The starting design was a 65-residue minibinder that laid two helices against a bacterial BolA/IbaG family iron-sulfur metabolism protein. All structures and binding outcomes here were computed rather than measured.

Target sequence: MKLCDQIQKALEAHFKTVLIRDERGDGHFVQVVCVDDIFNGQSLVARSRGINKVVLPWQEKVHAWSVKGFTFDEWERKKDTFEYQQYQHYPKY

Starting design: SEQEIKRAAIIKELRELLQDRKKDIKKIEKAIKAGDIELARDLIDFYSRDLESNLQDFIELIEKL

Here is the predicted structure of the unmutated complex.
């Protein structure tokens, strides 16, 4: 199972929608978005810390991480922007 | 007041956002010390775009005040 597939599976156990961008295509620069209304009332830092707890086992295998949590209302405003159109579910298809 | 509480929370969140960037800087420092210039460049490129993205999210928080 590829690295992003493992990360996807681990995060889906905790968050309703998980999207990942392998920025360089080599699995070493990984960007993660989690969408779940559990983030309501949490600061941006608290959301990131919660996501980082789940992905901690994989952090040594990549050079850099970016993680963000959004509520579904927030995600509706972001999902169609250029920045987030390259995020996808893993595996592809 | 409620507005004062909201402003204080936003300031705290800005400080926490910037504090987390210290970890990113340490990874860049480690790559430079190891002489891995290509990795250092790639980390700088990644973290600079990530910071810009986070600051845009932060602008949205400010606009709700």
């Amino acid at each position: 199972m590829k690295l992003c597939d493992q990360i996807q599976k681990a995060l889906e156990a905790h968050f309703k929608t998980v999207l990942i961008r392998d920025e360089r295509g080599d699995g070493h620069f990984v960007q993660v978005v989690c969408v779940d209304d559990i983030f309501n009332g949490q600061s941006l830092v608290a959301r990131s810390r919660g996501i980082n707890k789940v992905v901690l086992p994989w952090q040594e295998k990549v050079h850099a991480w970016s993680v963000k949590g959004f509520t579904f209302d927030e995600w509706e405003r972001k999902k169609d922007t250029f920045e987030y159109q390259q995020y996808q579910h893993y595996p592809k298809y | 007041s409620e507005q004062e509480i909201k402003r204080a929370a936003i300031i705290k969140e800005l400080r926490e956002l910037l504090q987390d960037r210290k970890k990113d800087i340490k990874k860049i420092e480690k790559a430079i010390k190891a002489g891995d210039i290509e990795l250092a460049r790639d980390l700088i490129d990644f973290y600079s775009r990530d910071l810009e993205s986070n600051l845009q999210d932060f602008i949205e928080l400010i606009e709700k005040l």

Helix 2 supplied most of the interface, running across the target's strands with F46 near the middle of the contact and ending with D57 and E60 beside target lysines. From helix 1, E13 and E16 reached the start of a target helix at S43, L44 and V45. Each design below was made from the best one so far, which I call the template.

## Design 1: D50->R and S53->W

Binder D50 had hydrogen-bonded to target S66, and binder S53 to target K68 and E83. With D50->R and S53->W, the binder was predicted to rank below the template.

R50 rested against S66 without the hydrogen bond, while W53 spread over target S66, K68, E83 and Y84. Binder D57 lost its salt bridge to target K78. The added bulk may not have repaid the lost polar interactions, though neither mutation could be blamed alone.

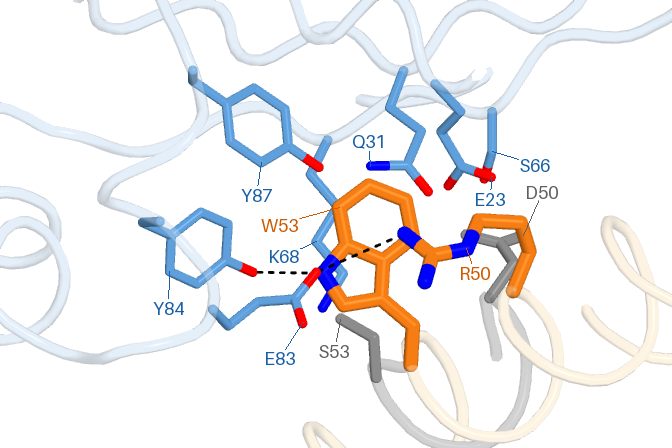
S53->W and D50->R near target S66, K68, E83 and Y84, with old side chains gray, new ones orange and target residues blue. Here and below, any dashes link polar atoms that lie close in one sampled model; the text counts only contacts that most of the models share.

## Design 2: E13->K and L39->Y

Binder E13 had sat against target S43 and L44, hydrogen-bonding to the L44 backbone, and binder L39 had touched target H63. In this variant, predicted recognition of the target was far poorer.

The binder could not be placed reliably. Backbone NH groups at the start of a helix suit a carboxylate, so lysine was a plausible culprit, but the larger tyrosine may also have interfered.

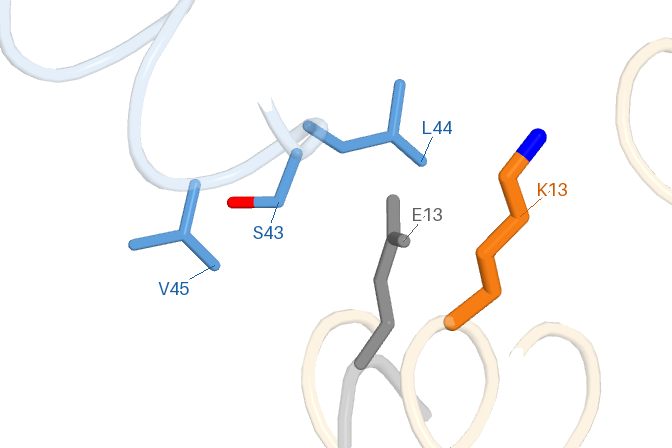
E13->K beside target S43, L44 and V45.

## Design 3: F46->I and R49->D

Binder F46 had covered target E23, F29, Q31, A64, W65 and S66, while binder R49 had formed a salt bridge with E23. Carrying both mutations, the binder was greatly impaired in modelled binding.

I46 reached only F29 and A64, and D49 put a negative charge beside E23. Both the poorer coverage of the sheet and the repulsion could have contributed.

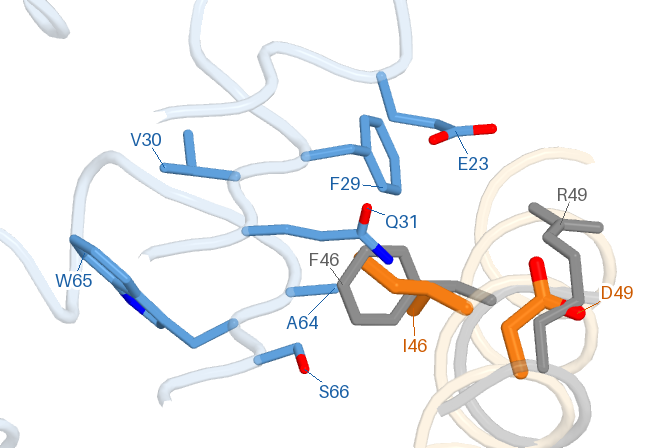
F46->I and R49->D with target E23, F29, Q31 and A64.

## Design 4: D20->N and F46->D

Binder D20 had only grazed target V45 and R49, whereas binder F46 had lain across the strands. With D20->N and F46->D, the binder was expected to rank far below the template.

No dependable bound arrangement emerged. Burying a small, charged side chain where a ring had been was probably costly, although D20->N was not tested separately.

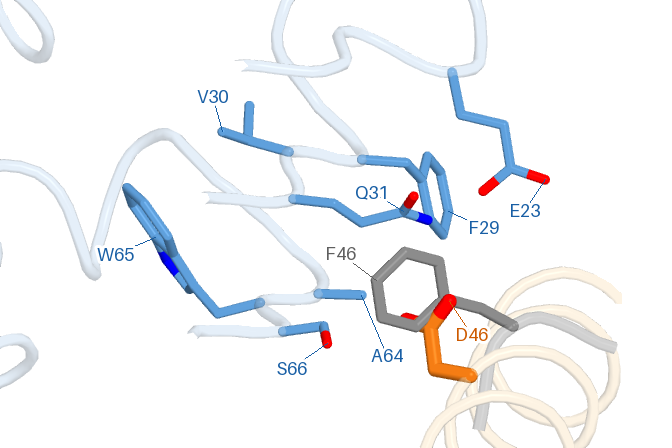
F46->D over target F29, Q31, A64, W65 and S66.

## Design 5: K27->H and F46->M

Binder K27 had made glancing contact with target H63, and binder F46 had spanned the sheet out to target E23. In this variant, computed recognition was much poorer.

H27 stayed marginal. M46 kept the ring's partners except E23, and binder L43 lost contact with H63. My reading was that a flexible hydrophobic chain could not replace a flat aromatic face, with the caveat that K27->H came along too.

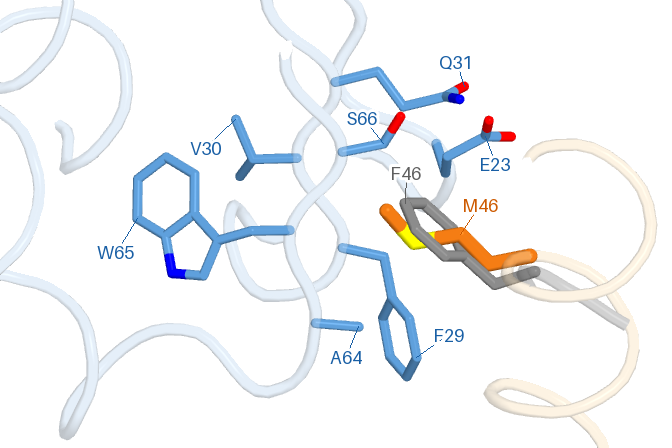
F46->M among target E23, F29, Q31, A64 and W65.

## Design 6: L39->T

Binder L39 had leaned on target H63. Carrying L39->T, the binder was essentially unchanged in predicted binding, and the starting design remained the template.

T39 hardly reached H63, while binder L43 picked up target F29 and binder E16 paired with target R49. Either the leucine contact was worth little or these gains offset its loss.

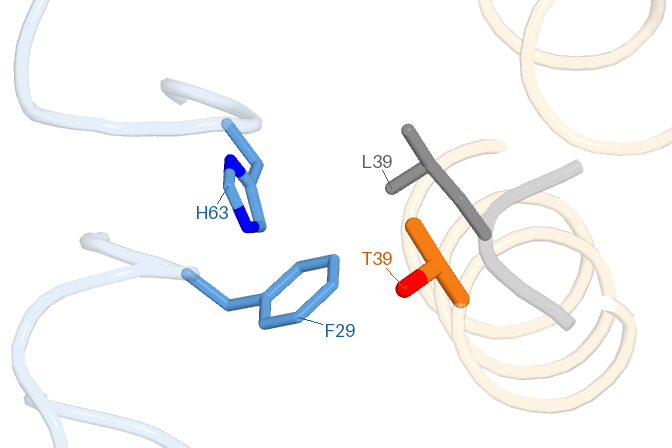
L39->T next to target F29 and H63.

## Design 7: R21->K

Binder R21, on helix 1, had made no consistent contact with the target. With R21->K, the binder was predicted to rank above the template, and the mutation was carried forward.

K21 had no regular partner either. The only new feature was binder D45 approaching the similarly charged target E23, so the contacts did not explain the gain.

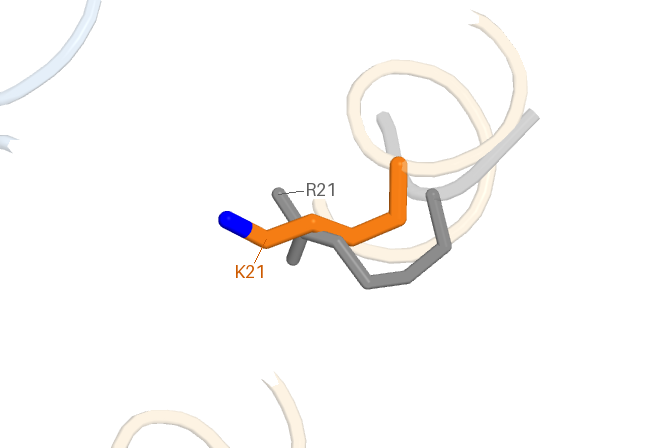
R21->K, with no target residue close enough to be drawn.

## Design 8: K27->R

Binder K27 had just brushed target H63. In the K27->R variant, modelled recognition was intact but no better, so the template kept its lysine.

R27 hydrogen-bonded to the backbone of target Q59, V62 and H63. At the interface edge, such bonds may only have repaid the cost of displacing water and fixing a long side chain.

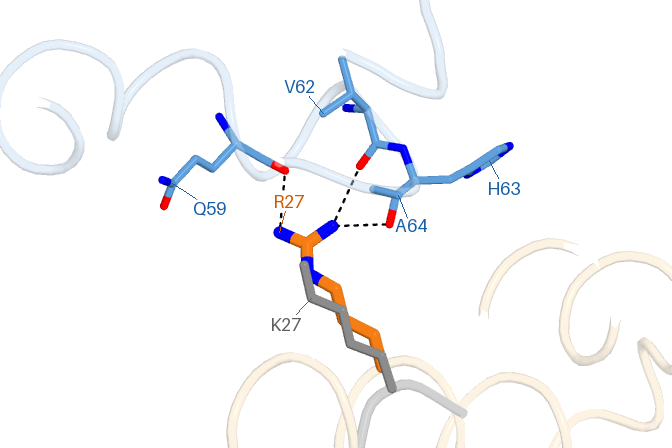
K27->R alongside target Q59, V62 and H63.

## Design 9: D50->E

Binder D50 had made a hydrogen bond to target S66. Carrying D50->E, the binder was impaired in predicted binding relative to the template.

E50 still touched S66 but no longer bonded to it, and binder S53 lost its backbone hydrogen bond with target K68. Since the charge was unchanged, the extra methylene probably spoiled a close polar fit. Arginine had lost the same S66 bond in design 1.

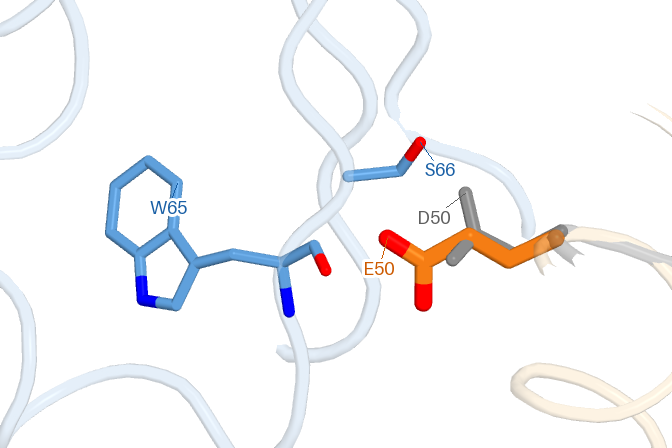
D50->E near target W65 and S66.

## Design 10: E13->D and Y47->R

In the template, binder E13 had contacted target S43, L44 and V45, bonding to the backbone of the latter two, and binder Y47 had rested on target A64. With both mutations, the binder was expected to rank alongside the template, and neither was kept.

D13 preserved the backbone bonds, and R47 traded the A64 contact for a hydrogen bond to the target W65 backbone. The mutations could have been individually neutral or could have cancelled out.

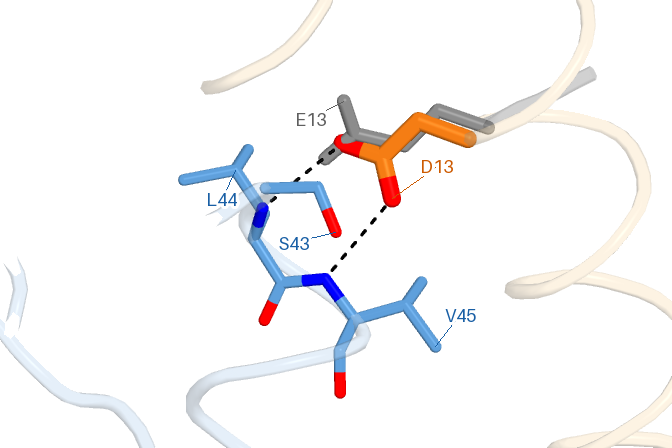
E13->D at target S43, L44 and V45.

## Design 11: D57->L and E60->Q

Binder D57 had formed salt bridges with target K68 and K78, and binder E60 with K78. In this variant, predicted recognition was poorer.

L57 lay against target K68, F70 and K78, and Q60 hydrogen-bonded to K78. Binder D50 gained a salt bridge to K68, but binder S53 lost its backbone bond there. This lysine-rich patch apparently preferred the acidic pair to neutral replacements.

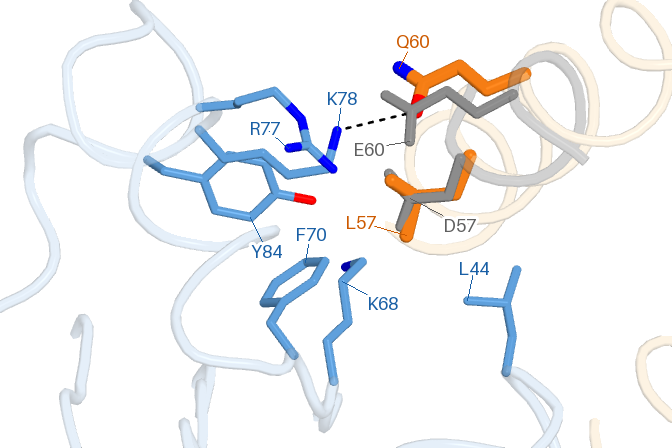
D57->L and E60->Q facing target K68, F70 and K78.

## Design 12: E13->D and E38->K

Binder E13 had capped the target helix at L44 and V45, while binder E38 had lacked a lasting target contact. Carrying E13->D and E38->K, the binder was improved in computed binding and became the template.

D13 held both backbone bonds, and K38 remained unengaged. Binder E16 gained a salt bridge with target R49, and binder F58 met target L44. The shorter cap may have seated the binder more closely, but this pair alone could not assign the credit.

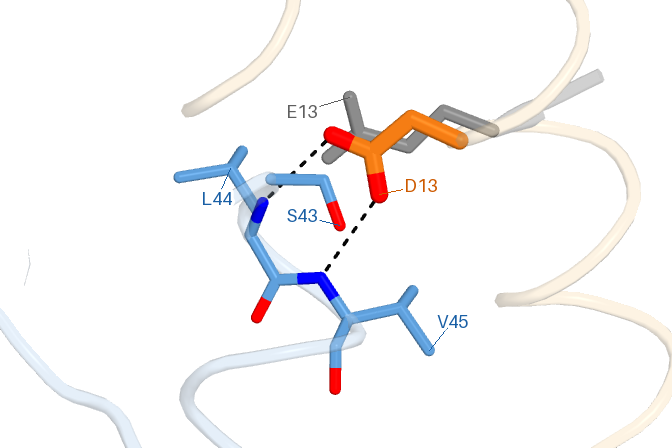
E13->D shown with target S43, L44 and V45.

## Design 13: E16->L and F58->Y

Binder E16 had touched target V45 and formed a salt bridge with target R49, and binder F58 had contacted target L44. With E16->L and F58->Y, the binder was predicted to rank above the template, and both were carried forward.

L16 gave up the salt bridge but stayed on V45, and Y58 stayed on L44. Binder D13 gained a hydrogen bond to target S43 and shifted its packing from L44 to V45. Leucine plausibly suited the nonpolar valine better, though the tyrosine's share was unknown.

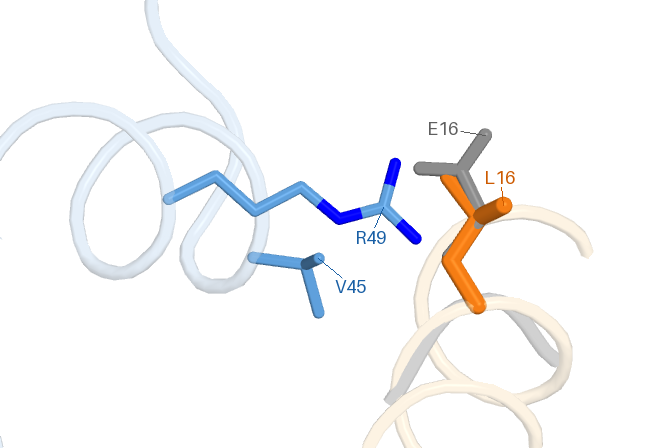
E16->L beside target V45 and R49.

## Design 14: D42->E and R49->N

Binder D42 had lain against target R24 and F29, with a salt bridge to R24, and binder R49 had paired with target E23. In this variant, modelled recognition was about the same, and the template stood.

E42 kept the packing without the salt bridge, and N49 found no stable partner. Losing both ion pairs with little effect suggested that they contributed little.

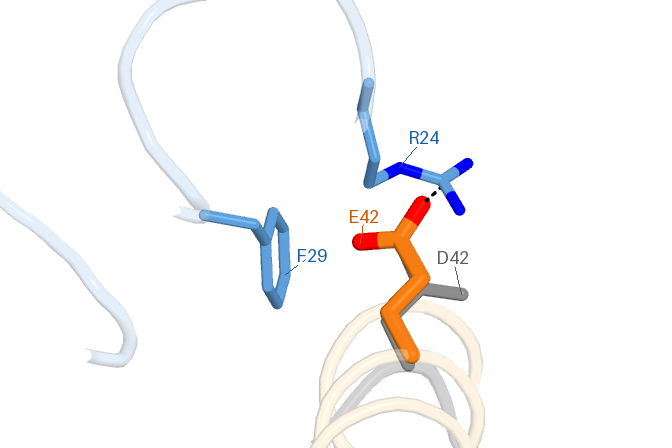
D42->E against target R24 and F29.

## Design 15: D13->E

Binder D13 had hydrogen-bonded to target S43 and to the backbone of target L44 and V45. Carrying D13->E, a return to the starting residue, the binder was impaired in predicted binding.

E13 made the same bonds, but binder L17 lost contact with V45. This single mutation isolated a preference for aspartate in this template, perhaps because the longer glutamate held helix 1 farther from the target.

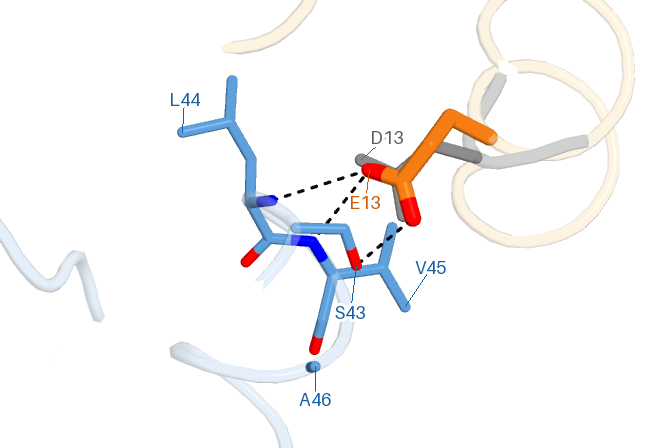
D13->E near target S43, L44, V45 and A46.

## Design 16: R49->Y

Binder R49 had made a salt bridge with target E23. With R49->Y, the binder was expected to rank alongside the template, which was retained.

Y49 settled against target E83 instead, and binder K27 gained a hydrogen bond to the target H63 backbone. As in design 14, the E23 salt bridge appeared dispensable.

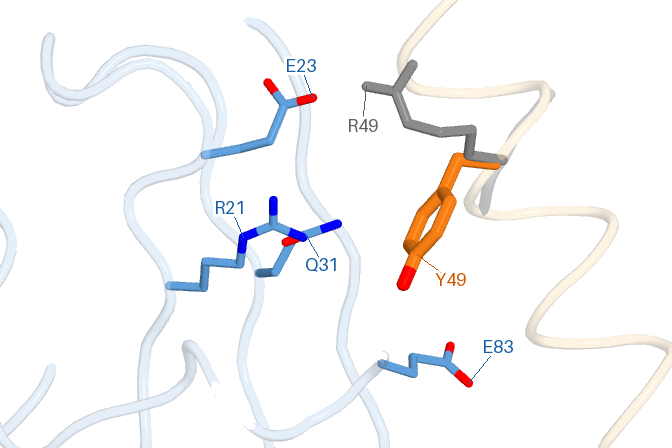
R49->Y among target R21, E23, Q31 and E83.

## The final design and what the target wants

Design 13 was the best overall, with predicted binding far better than that of the starting design. It carried E13->D, E16->L, R21->K, E38->K and F58->Y, and its interface was modelled with confidence.

Final design: SEQEIKRAAIIKDLRLLLQDKKKDIKKIEKAIKAGDIKLARDLIDFYSRDLESNLQDYIELIEKL

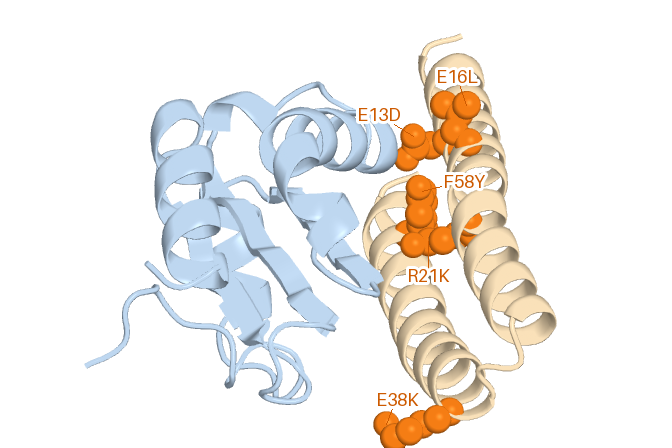
The whole final complex, with the target pale blue, the binder pale orange and side chains that differ from the start as orange spheres.

On helix 2, the predictions favored keeping phenylalanine at position 46, over the target sheet around F29 and A64. Every design replacing it fared far worse, although each carried a second mutation. They also favored short polar residues, D50 at target S66 and S53 at target K68 and E83, followed by the acidic pair D57 and E60 facing target K68, R77 and K78.

At the start of the target helix, the predictions favored binder D13 as a short cap, with L16 and L17 covering target V45, and Y58 and L61 covering target L44. Binder K21 was preferred to arginine for no visible reason, while binder positions 27, 39, 42, 47 and 49 each tolerated at least one substitution.

The predictions argued against lengthening the binder's acids at 13 or 50. On the weaker evidence of paired mutations, they also argued against lysine at 13, a nonaromatic residue at 46, an acid at 49, bulk at 53, and neutralizing 57 and 60 together.